# Minibinder side chains against a Pontibacter DUF7674 protein

The target is a DUF7674 domain-containing protein from Pontibacter. Its site is a mostly helical surface with one loop, mixing acidic side chains with aromatic and aliphatic ones.

Target: MLSEQESIEIMLKLFPEFKDKLEEHRDSWGDNKYEFGLEMAQFSSLAYDKIKSGTEEDIIKLADFAEQMLADGNEIVRWAVKYEYLENITNNDGERDFPIERFTKKLKPLSVEFCKELDKGWGTKTTGIY

Starting binder, 67 residues: SEIERIKAGLASLVKELEGASTVKAVQEAMVKMVDFYLEHRGERIVRIAARAFIKKAEAKVAELRAQ

This is the structural model for those sequences.
């Protein structure tokens, strides 16, 4: 199973520019310890930007990242990709000028299943997965 | 109720951040928010609040460092 550190390494391999965003996040903390869930939230912010203005290749990578973490991640990684990545991104569903279907239509089965579970819990319908 | 204690804890942390006037004070509030998040992150309201809080706190650190 993939560890937190291994998942960060995958993020950096997929999107080398995430290094700058991660360093800015970490630098704000001084000598204090970082929290993996909030680092995943930083990656979801990159995902948000790519959904708005990135290439289709970028969006495929972002959707496949979710599926890989759900399939292969440890318990901590799986929780974070559910609630700090997929939930965080899809919380913007219905936002003006946010083309969420670029992302949701590329989601694979485990990711789609989780988004449908969220919808059942919140009484919502994630655009692009039904 | 537990939800009301959680909301009160979140409000207290936001007030601490708003009152912080140094980078160190902001960072102390960030650490307290992370501790609160780790304890309560099963609640969606806590996840949403922690992300918003940390974004605001990081912006405040940048602002204070630019002074």
């Amino acid at each position: 199973m993939l560890s937190e550190q291994e998942s960060i390494e995958i993020m950096l391999k997929l999107f080398p520019e995430f290094k700058d965003k991660l360093e800015e996040h970490r630098d704000s903390w001084g000598d204090n310890k970082y929290e993996f869930g909030l680092e995943m939230a930083q990656f979801s912010s990159l995902a948000y930007d790519k959904i708005k203005s990135g290439t289709e290749e970028d969006i495929i990578k972002l959707a496949d990242f979710a599926e890989q973490m759900l399939a292969d991640g440890n318990e901590i990684v799986r929780w974070a990709v559910k609630y700090e990545y997929l939930e965080n991104i899809t919380n913007n569903d219905g936002e003006r000028d946010f083309p969420i279907e670029r992302f949701t239509k590329k989601l694979k089965p485990l990711s789609v299943e989780f988004c449908k579970e969220l919808d059942k819990g919140w009484g919502t319908k994630t655009t692009g997965i039904y | 109720s537990e939800i009301e204690r959680i909301k009160a804890g979140l409000a207290s942390l936001v007030k601490e951040l708003e009152g912080a006037s140094t980078v160190k004070a902001v960072q102390e509030a960030m650490v307290k928010m992370v501790d609160f998040y780790l304890e309560h992150r099963g609640e969606r309201i806590v996840r949403i609040a922690a992300r918003a809080f940390i974004k605001k706190a990081e912006a405040k650190v940048a602002e204070l460092r630019a002074q």

Binder helix 2 runs past target W29 and the loop carrying N32 and E35. Helix 3 begins near target W79, Y83, E84 and E87 and ends beside target H25, D27 and S28.

The structures here are modelled, so read every effect on binding as a prediction, with no measurement behind it. Each round mutates the parent sequence, meaning the best design so far.

## Helix 2 and its surroundings

Round 1 tries L38I, and the ranking is essentially unchanged. On helix 2, leucine and isoleucine both rest against target E35, so this contact seems indifferent to where the side chain branches. The binder keeps L38.

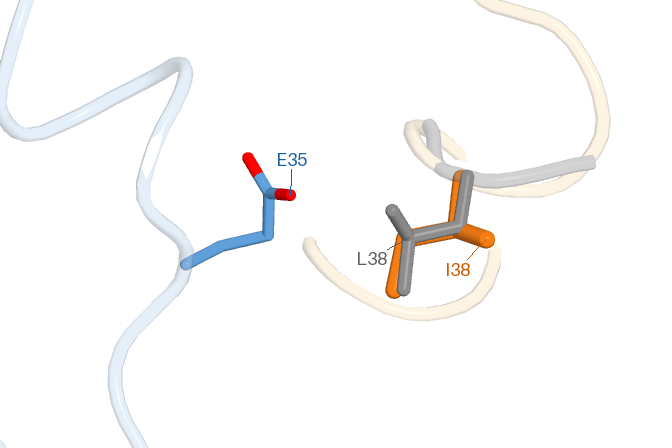
L38I beside target E35, with the old side chain in gray, the new one in orange and the target in blue. Here and below, any dashes link polar atoms that lie close in one sampled model; the text counts only contacts that most of the models share.

Round 2, K7E/V14I, ranks about level with the parent sequence. Both positions are on helix 1 and have no lasting contact with the target before or after, which probably explains why even a charge reversal passes unnoticed. Neither is kept.

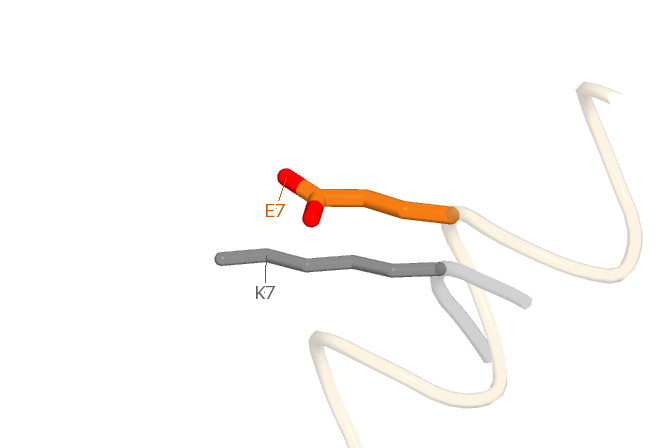
K7E, with no target residue near enough to draw.

In round 3, Y37R/E58I makes the modelled interaction stronger. Binder Y37 lay against target E35, L38, W79 and E84, hydrogen bonding to the last. Arginine keeps the contact with target L38 and forms salt bridges to both glutamates, while binder R41 loses its own bridge to E35.

On helix 3, I58 gives up the glutamate's hydrogen bond to target H25, but still sits against H25 and S28 and now reaches E24. Polar residues have carbon surfaces too, and isoleucine can cover them. This round alone cannot divide the credit, and both mutations enter the parent sequence.

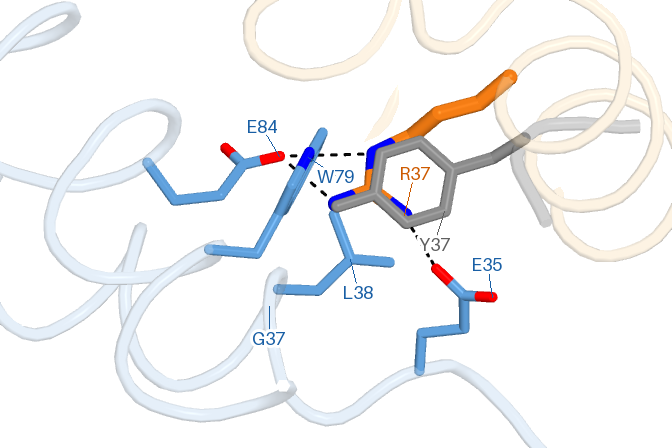
Y37R among target E35, L38, W79 and E84.

## The acidic patch and target W29

Round 4 brings V31N/R51V, which ranks worse. Binder N31, on helix 2, stays against target N32 and adds a hydrogen bond to it. On helix 3, R51 had bridged target E84 and E87 and hydrogen bonded to N88 and the Y83 backbone, whereas valine retains only the contact with target A41. Losing that network is the likelier cause, though the mutations are not tested apart. The pair is dropped.

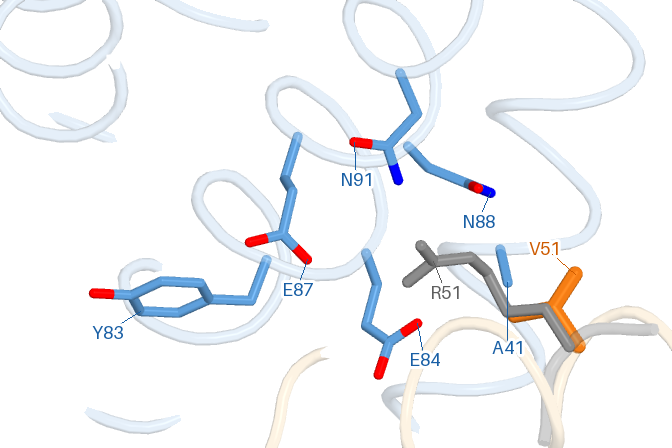
R51V facing target A41, Y83, E84, E87 and N88.

M30Y, alone in round 5, is expected to hurt badly. The helix 2 methionine fits against target S28 and W29. Tyrosine hydrogen bonds to target W29 and the K33 backbone, but the surrounding contacts shift: binder V34 and I54 lose W29, binder A57 picks it up, and binder R51 leaves target A41. The rigid ring appears to disturb packing that new hydrogen bonds cannot replace. M30 stays.

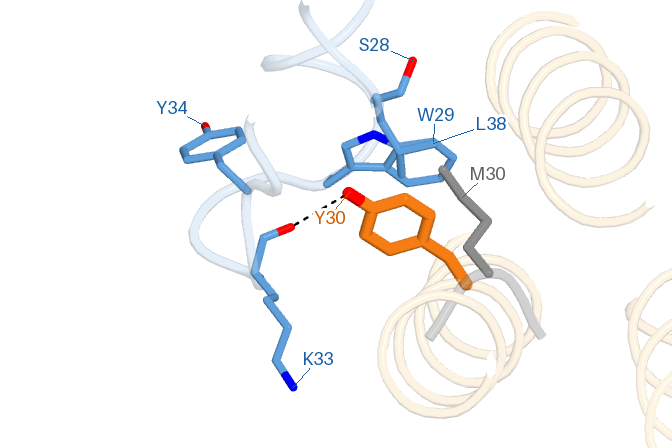
M30Y with target S28, W29, K33, Y34 and L38.

With R44L/R47F in round 6, the design ranks far worse. In the parent sequence, these helix 3 arginines have distinct partners: R44 hydrogen bonds to target N91 and touches W122, while R47 lies on target W79 and Y83 and pairs with E87. The variant cannot be placed reliably, so its contacts are unknown. Removing two positive charges beside an acidic patch is a plausible cause, and both arginines are retained.

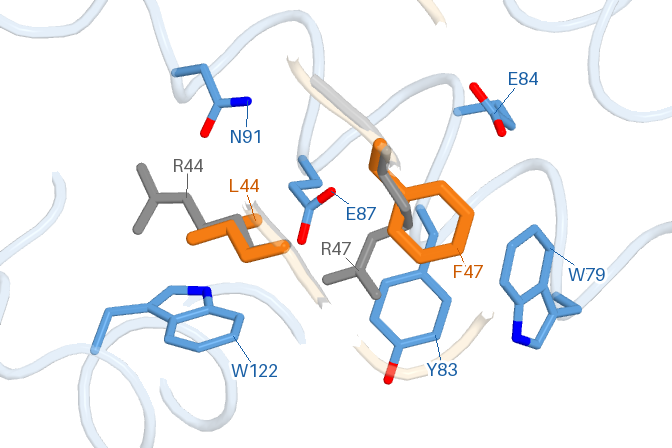
R44L/R47F laid onto the parent's pose, near target W79, Y83, E87, N91 and W122.

## The end of helix 3

Round 7 tests I58D, and the modelled interaction gets much weaker. Aspartate hydrogen bonds to target H25 and S28, replacing isoleucine's packing across E24, H25 and S28. A short, charged side chain is costly to take out of water, especially near the target's acidic E24, so the likely lesson is that this spot prefers nonpolar cover. I58 remains.

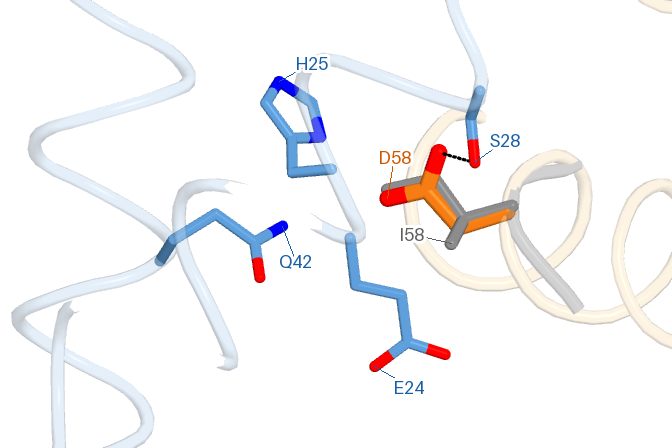
I58D next to target E24, H25, S28 and Q42.

Round 8 combines I58T/R65H and ranks worse. The smaller threonine reaches only target S28, and histidine loses the hydrogen bond that binder R65 made to the backbone of target D27. Binder R44 gains a contact with target E87, evidently too little to compensate. Reduced cover at 58 would agree with round 7, but either mutation could contribute, and neither is kept.

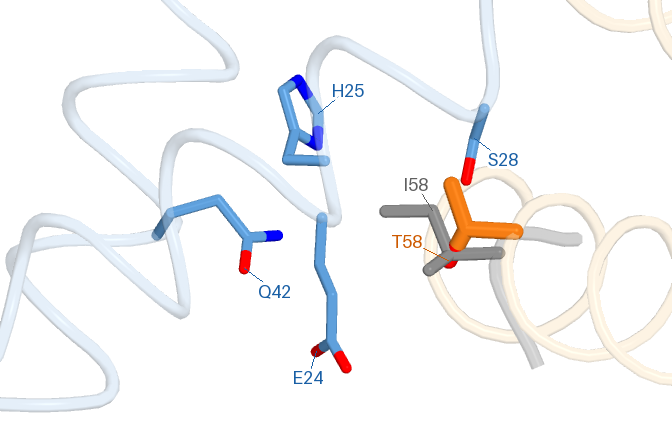
I58T with target E24, H25, S28 and Q42.

## Around the target loop

Round 9 introduces V34R/K55N, a pair expected to help. On helix 2, V34 touched only target W29. Arginine preserves that contact, extends along target E35 and hydrogen bonds to the K33 backbone, a good use of a carbon stem with a polar tip. On helix 3, K55 had no steady partner, while asparagine hydrogen bonds to target Q42. Either gain could matter, and both mutations join the parent sequence.

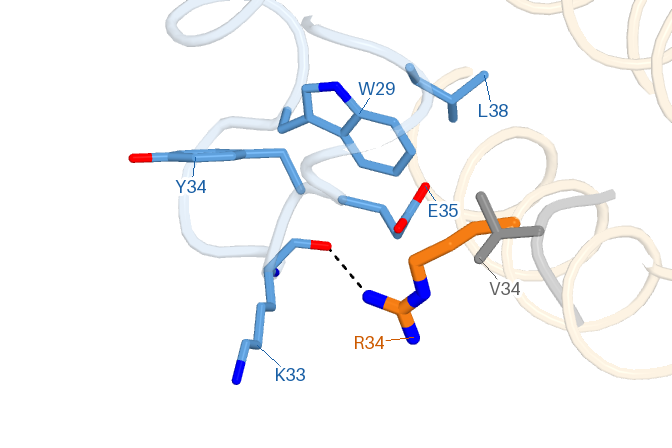
V34R alongside target W29, K33, Y34, E35 and L38.

L38R/I58Y follows in round 10 and ranks far worse. Binder L38 had rested on target E35, and I58 on target E24, H25 and S28. No trustworthy pose emerges for the variant, so contacts cannot explain the result. Tyrosine may be too bulky at 58, or another arginine may crowd positive charge around binder R34, R37 and R41. Both mutations are discarded.

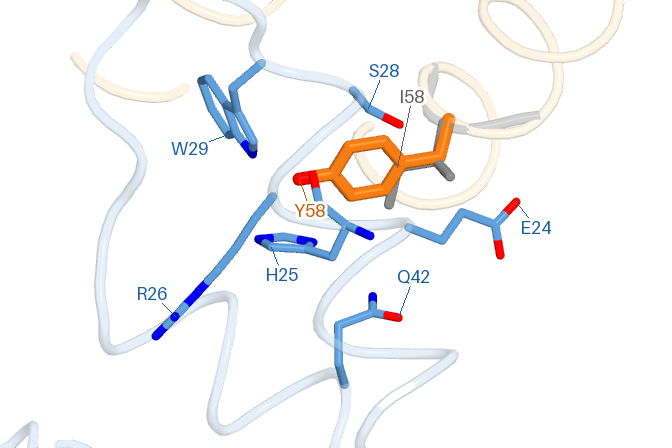
I58Y superimposed on the parent's pose, near target E24, H25, S28 and W29.

Round 11 is the reversion R37Y, and the modelled interaction gets stronger. Arginine's salt bridges to target E35 and E84 give way to a ring lying against target E35, L38 and E84, with a hydrogen bond to E84. Binder R41 recovers its bridge to E35, and binder R44 settles against target E87.

Tyrosine probably suits this spot because it supplies packing while a neighbor pairs with the charge. This also suggests that E58I drove the gain in round 3, although the background has since changed. Y37 is carried forward.

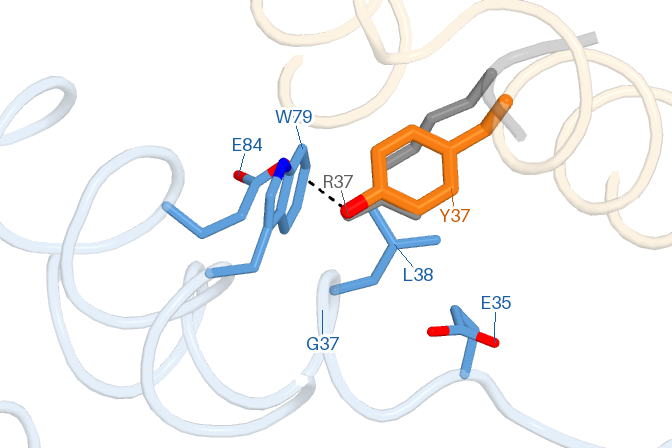
R37Y amid target E35, L38, W79 and E84.

## The rim and center of the interface

In round 12, T22S/R65K leaves the ranking about where it was. Binder position 22 is in a loop and engages the target with neither side chain. Lysine at 65 only grazes target D27, so arginine's hydrogen bond to that backbone seems to be worth little. The parent sequence stands.

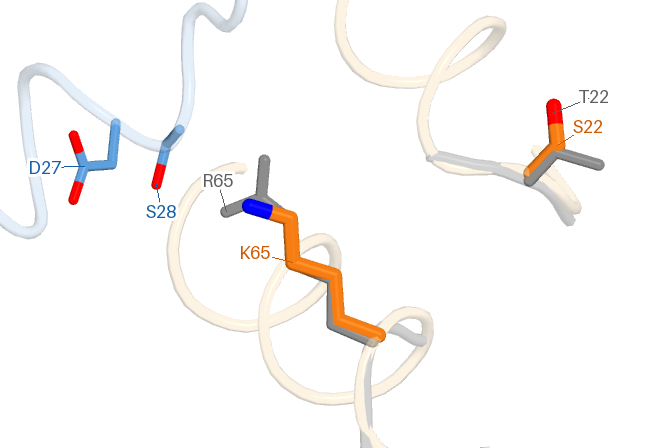
T22S/R65K, with target D27 and S28 drawn.

Round 13 makes R41F/R47Y, with little predicted effect. In the binder loop, F41 keeps the contact with target W79 but cannot form the salt bridge to E35. Binder Y47 stays on target W79 and Y83 and trades its E87 bridge for packing and a hydrogen bond. Binder R44 now bridges to E87, while binder Y37 and L38 lose packing on target E84 and E35, respectively. The gains and losses may cancel, and the pair is not adopted.

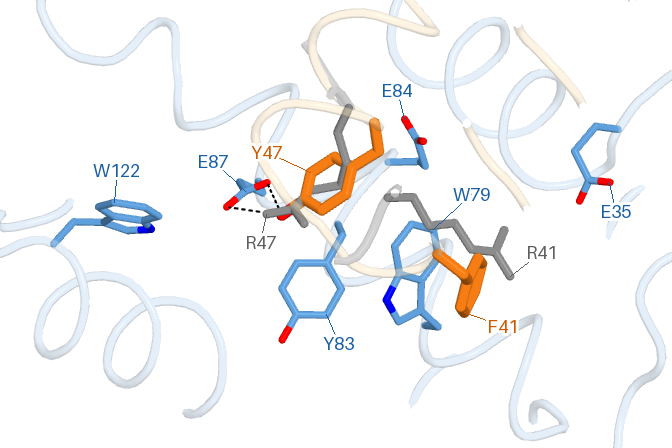
R41F/R47Y around target E35, W79, Y83 and E87.

Y37I/I54R, in round 14, is expected to hurt severely. Isoleucine lacks the ring and hydroxyl that binder Y37 presented to target E35, L38 and E84. On helix 3, arginine puts a charge where I54 nestled against target W29 and L38, both hydrophobic. Either could be damaging, but the variant has no dependable pose to check this against. The parent sequence is unchanged.

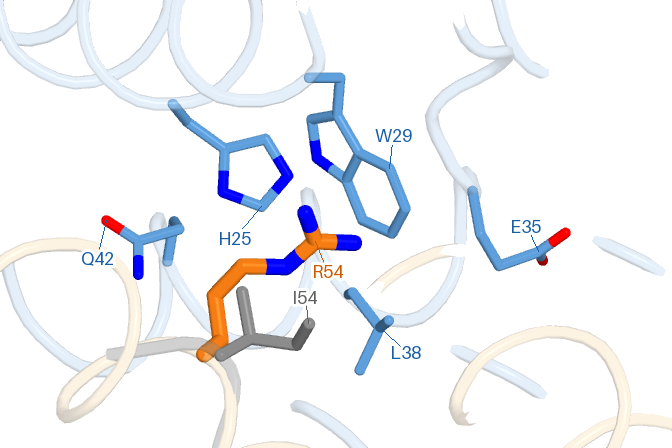
I54R overlaid on the parent's pose, with target H25, W29, E35, L38 and Q42.

Round 15, R5E/R65K, ranks much the same as the parent sequence. Position 5 on helix 1 has no stable target contact with either charge. Binder K65 again loses the backbone hydrogen bond and merely brushes target D27, supporting the idea of a tolerant edge. Neither mutation is retained.

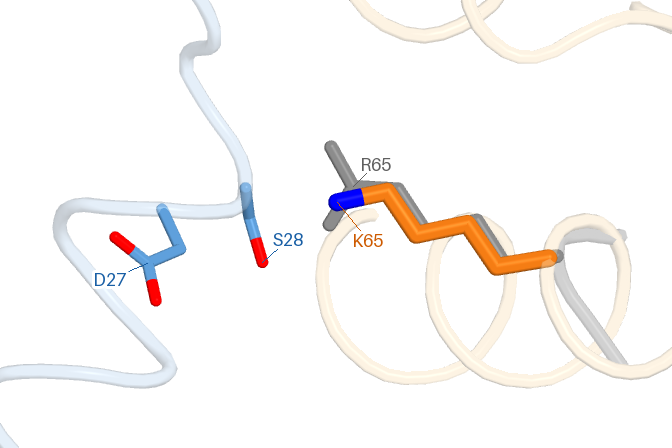
R65K near target D27 and S28.

Round 16 pairs M30G/R65D, and the modelled interaction becomes far weaker. Glycine hardly reaches target W29, where methionine covered both S28 and W29, and binder D65 loses hold of target D27. Nearby, binder Q27 moves its hydrogen bond from the backbone of target S28 to that of D27, binder V31 leaves target N32, and binder R34 gains a bridge to target D31.

Lost packing at 30 and glycine's poor helix propensity are reasonable suspects, though repulsion between binder D65 and target D27 could add to the cost. The pair is rejected.

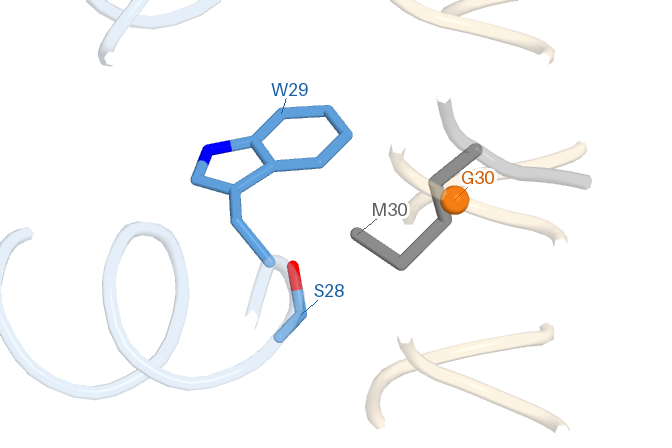
M30G opposite target S28 and W29.

For round 17, E28K/V61I produces no clear change in rank. Binder position 28, on helix 2, has no regular partner either way. On helix 3, I61 meets target S28 as valine did, while binder I58 loses S28 and binder R65 loses its hydrogen bond to target D27. The extra bulk seems tolerated without being useful, so the parent sequence carries on.

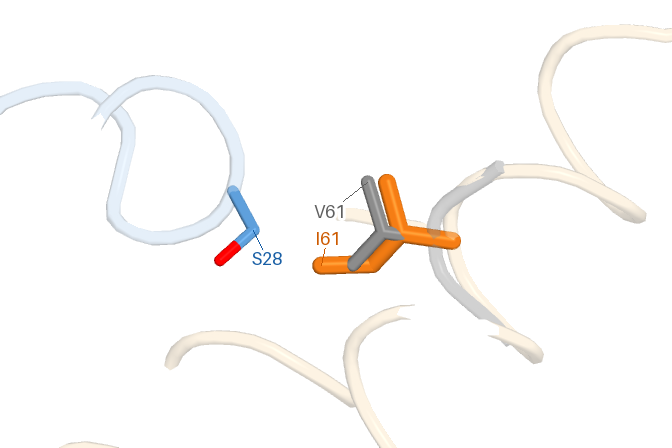
V61I against target S28.

Round 18 applies Y37R/R44H, which ranks worse. Binder R37 again bridges target E35 and E84, and binder R41 again loses its E35 bridge. Histidine at 44 still touches target E87 and W122 but drops the hydrogen bond to N91. Round 11 already favors tyrosine at 37 in this background, so H44 need not be to blame. Neither is taken forward.

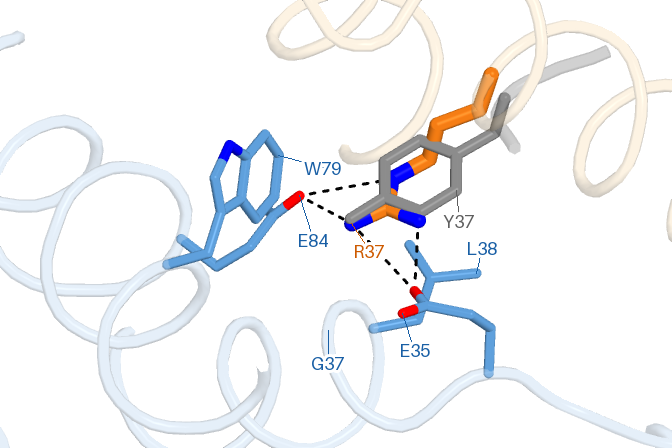
Y37R with target E35, L38, W79 and E84 around it.

In round 19, G19E/K60R is expected to be neutral. Position 19 on helix 1 and position 60 on helix 3 make no persistent target contact in either form, which fits the flat result. Both are left as they were.

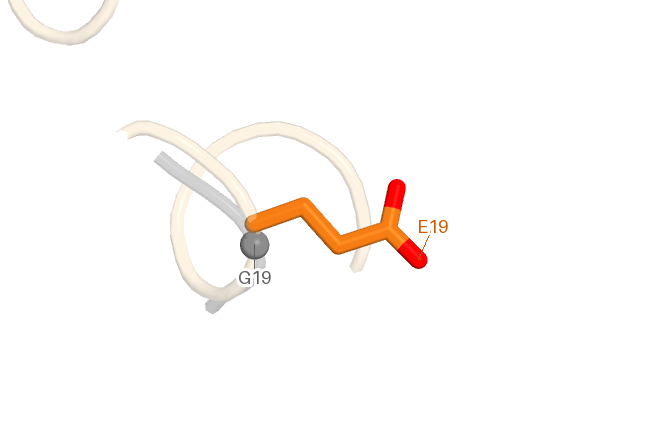
G19E, with no target residue within drawing distance.

## The interface as a whole

The best design is the parent sequence from round 11. It carries V34R/K55N/E58I relative to the start, ranks far better, and has a confidently predicted interface.

Final binder: SEIERIKAGLASLVKELEGASTVKAVQEAMVKMRDFYLEHRGERIVRIAARAFINKAIAKVAELRAQ

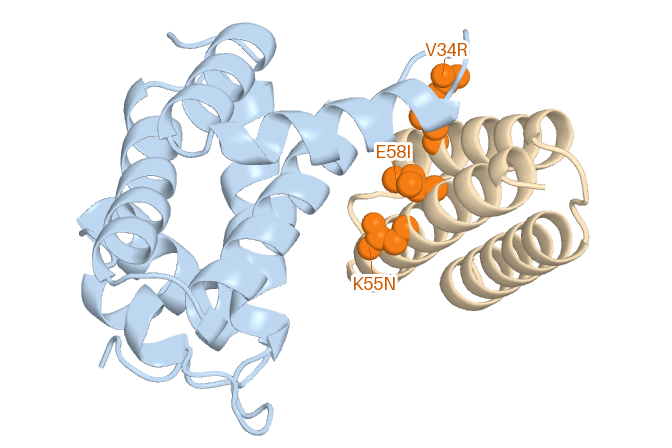
The whole final complex, with the target in pale blue, the binder in pale orange and the V34R, K55N and E58I side chains as orange spheres.

Around target W29, the predictions favor well-fitted nonpolar side chains: flexible M30 and aliphatic I54 on the binder, with I58 covering the neighboring target E24, H25 and S28. The evidence is most direct at 30 and 58, where single mutations were tested. Binder R34 and N55 are favored as a pair, adding hydrogen bonds to the target's K33 backbone and Q42.

Across the acidic patch, the predictions favor tyrosine at binder 37, supported by long, positive side chains at 41, 44, 47 and 51, with R51 reaching both target E84 and E87. Aromatics at 41 and 47 are tolerated together while R44 is present. The tested helix 1 mutations and conservative swaps at binder 38, 61 and 65 make little difference.

The clearest things to avoid are tyrosine at 30 and aspartate at 58, both predicted to weaken binding sharply despite new hydrogen bonds. Paired mutations also argue, less directly, against glycine at 30, arginine at 38 or 54, isoleucine at 37, valine at 51, threonine or tyrosine at 58, and making 44 and 47 nonpolar together.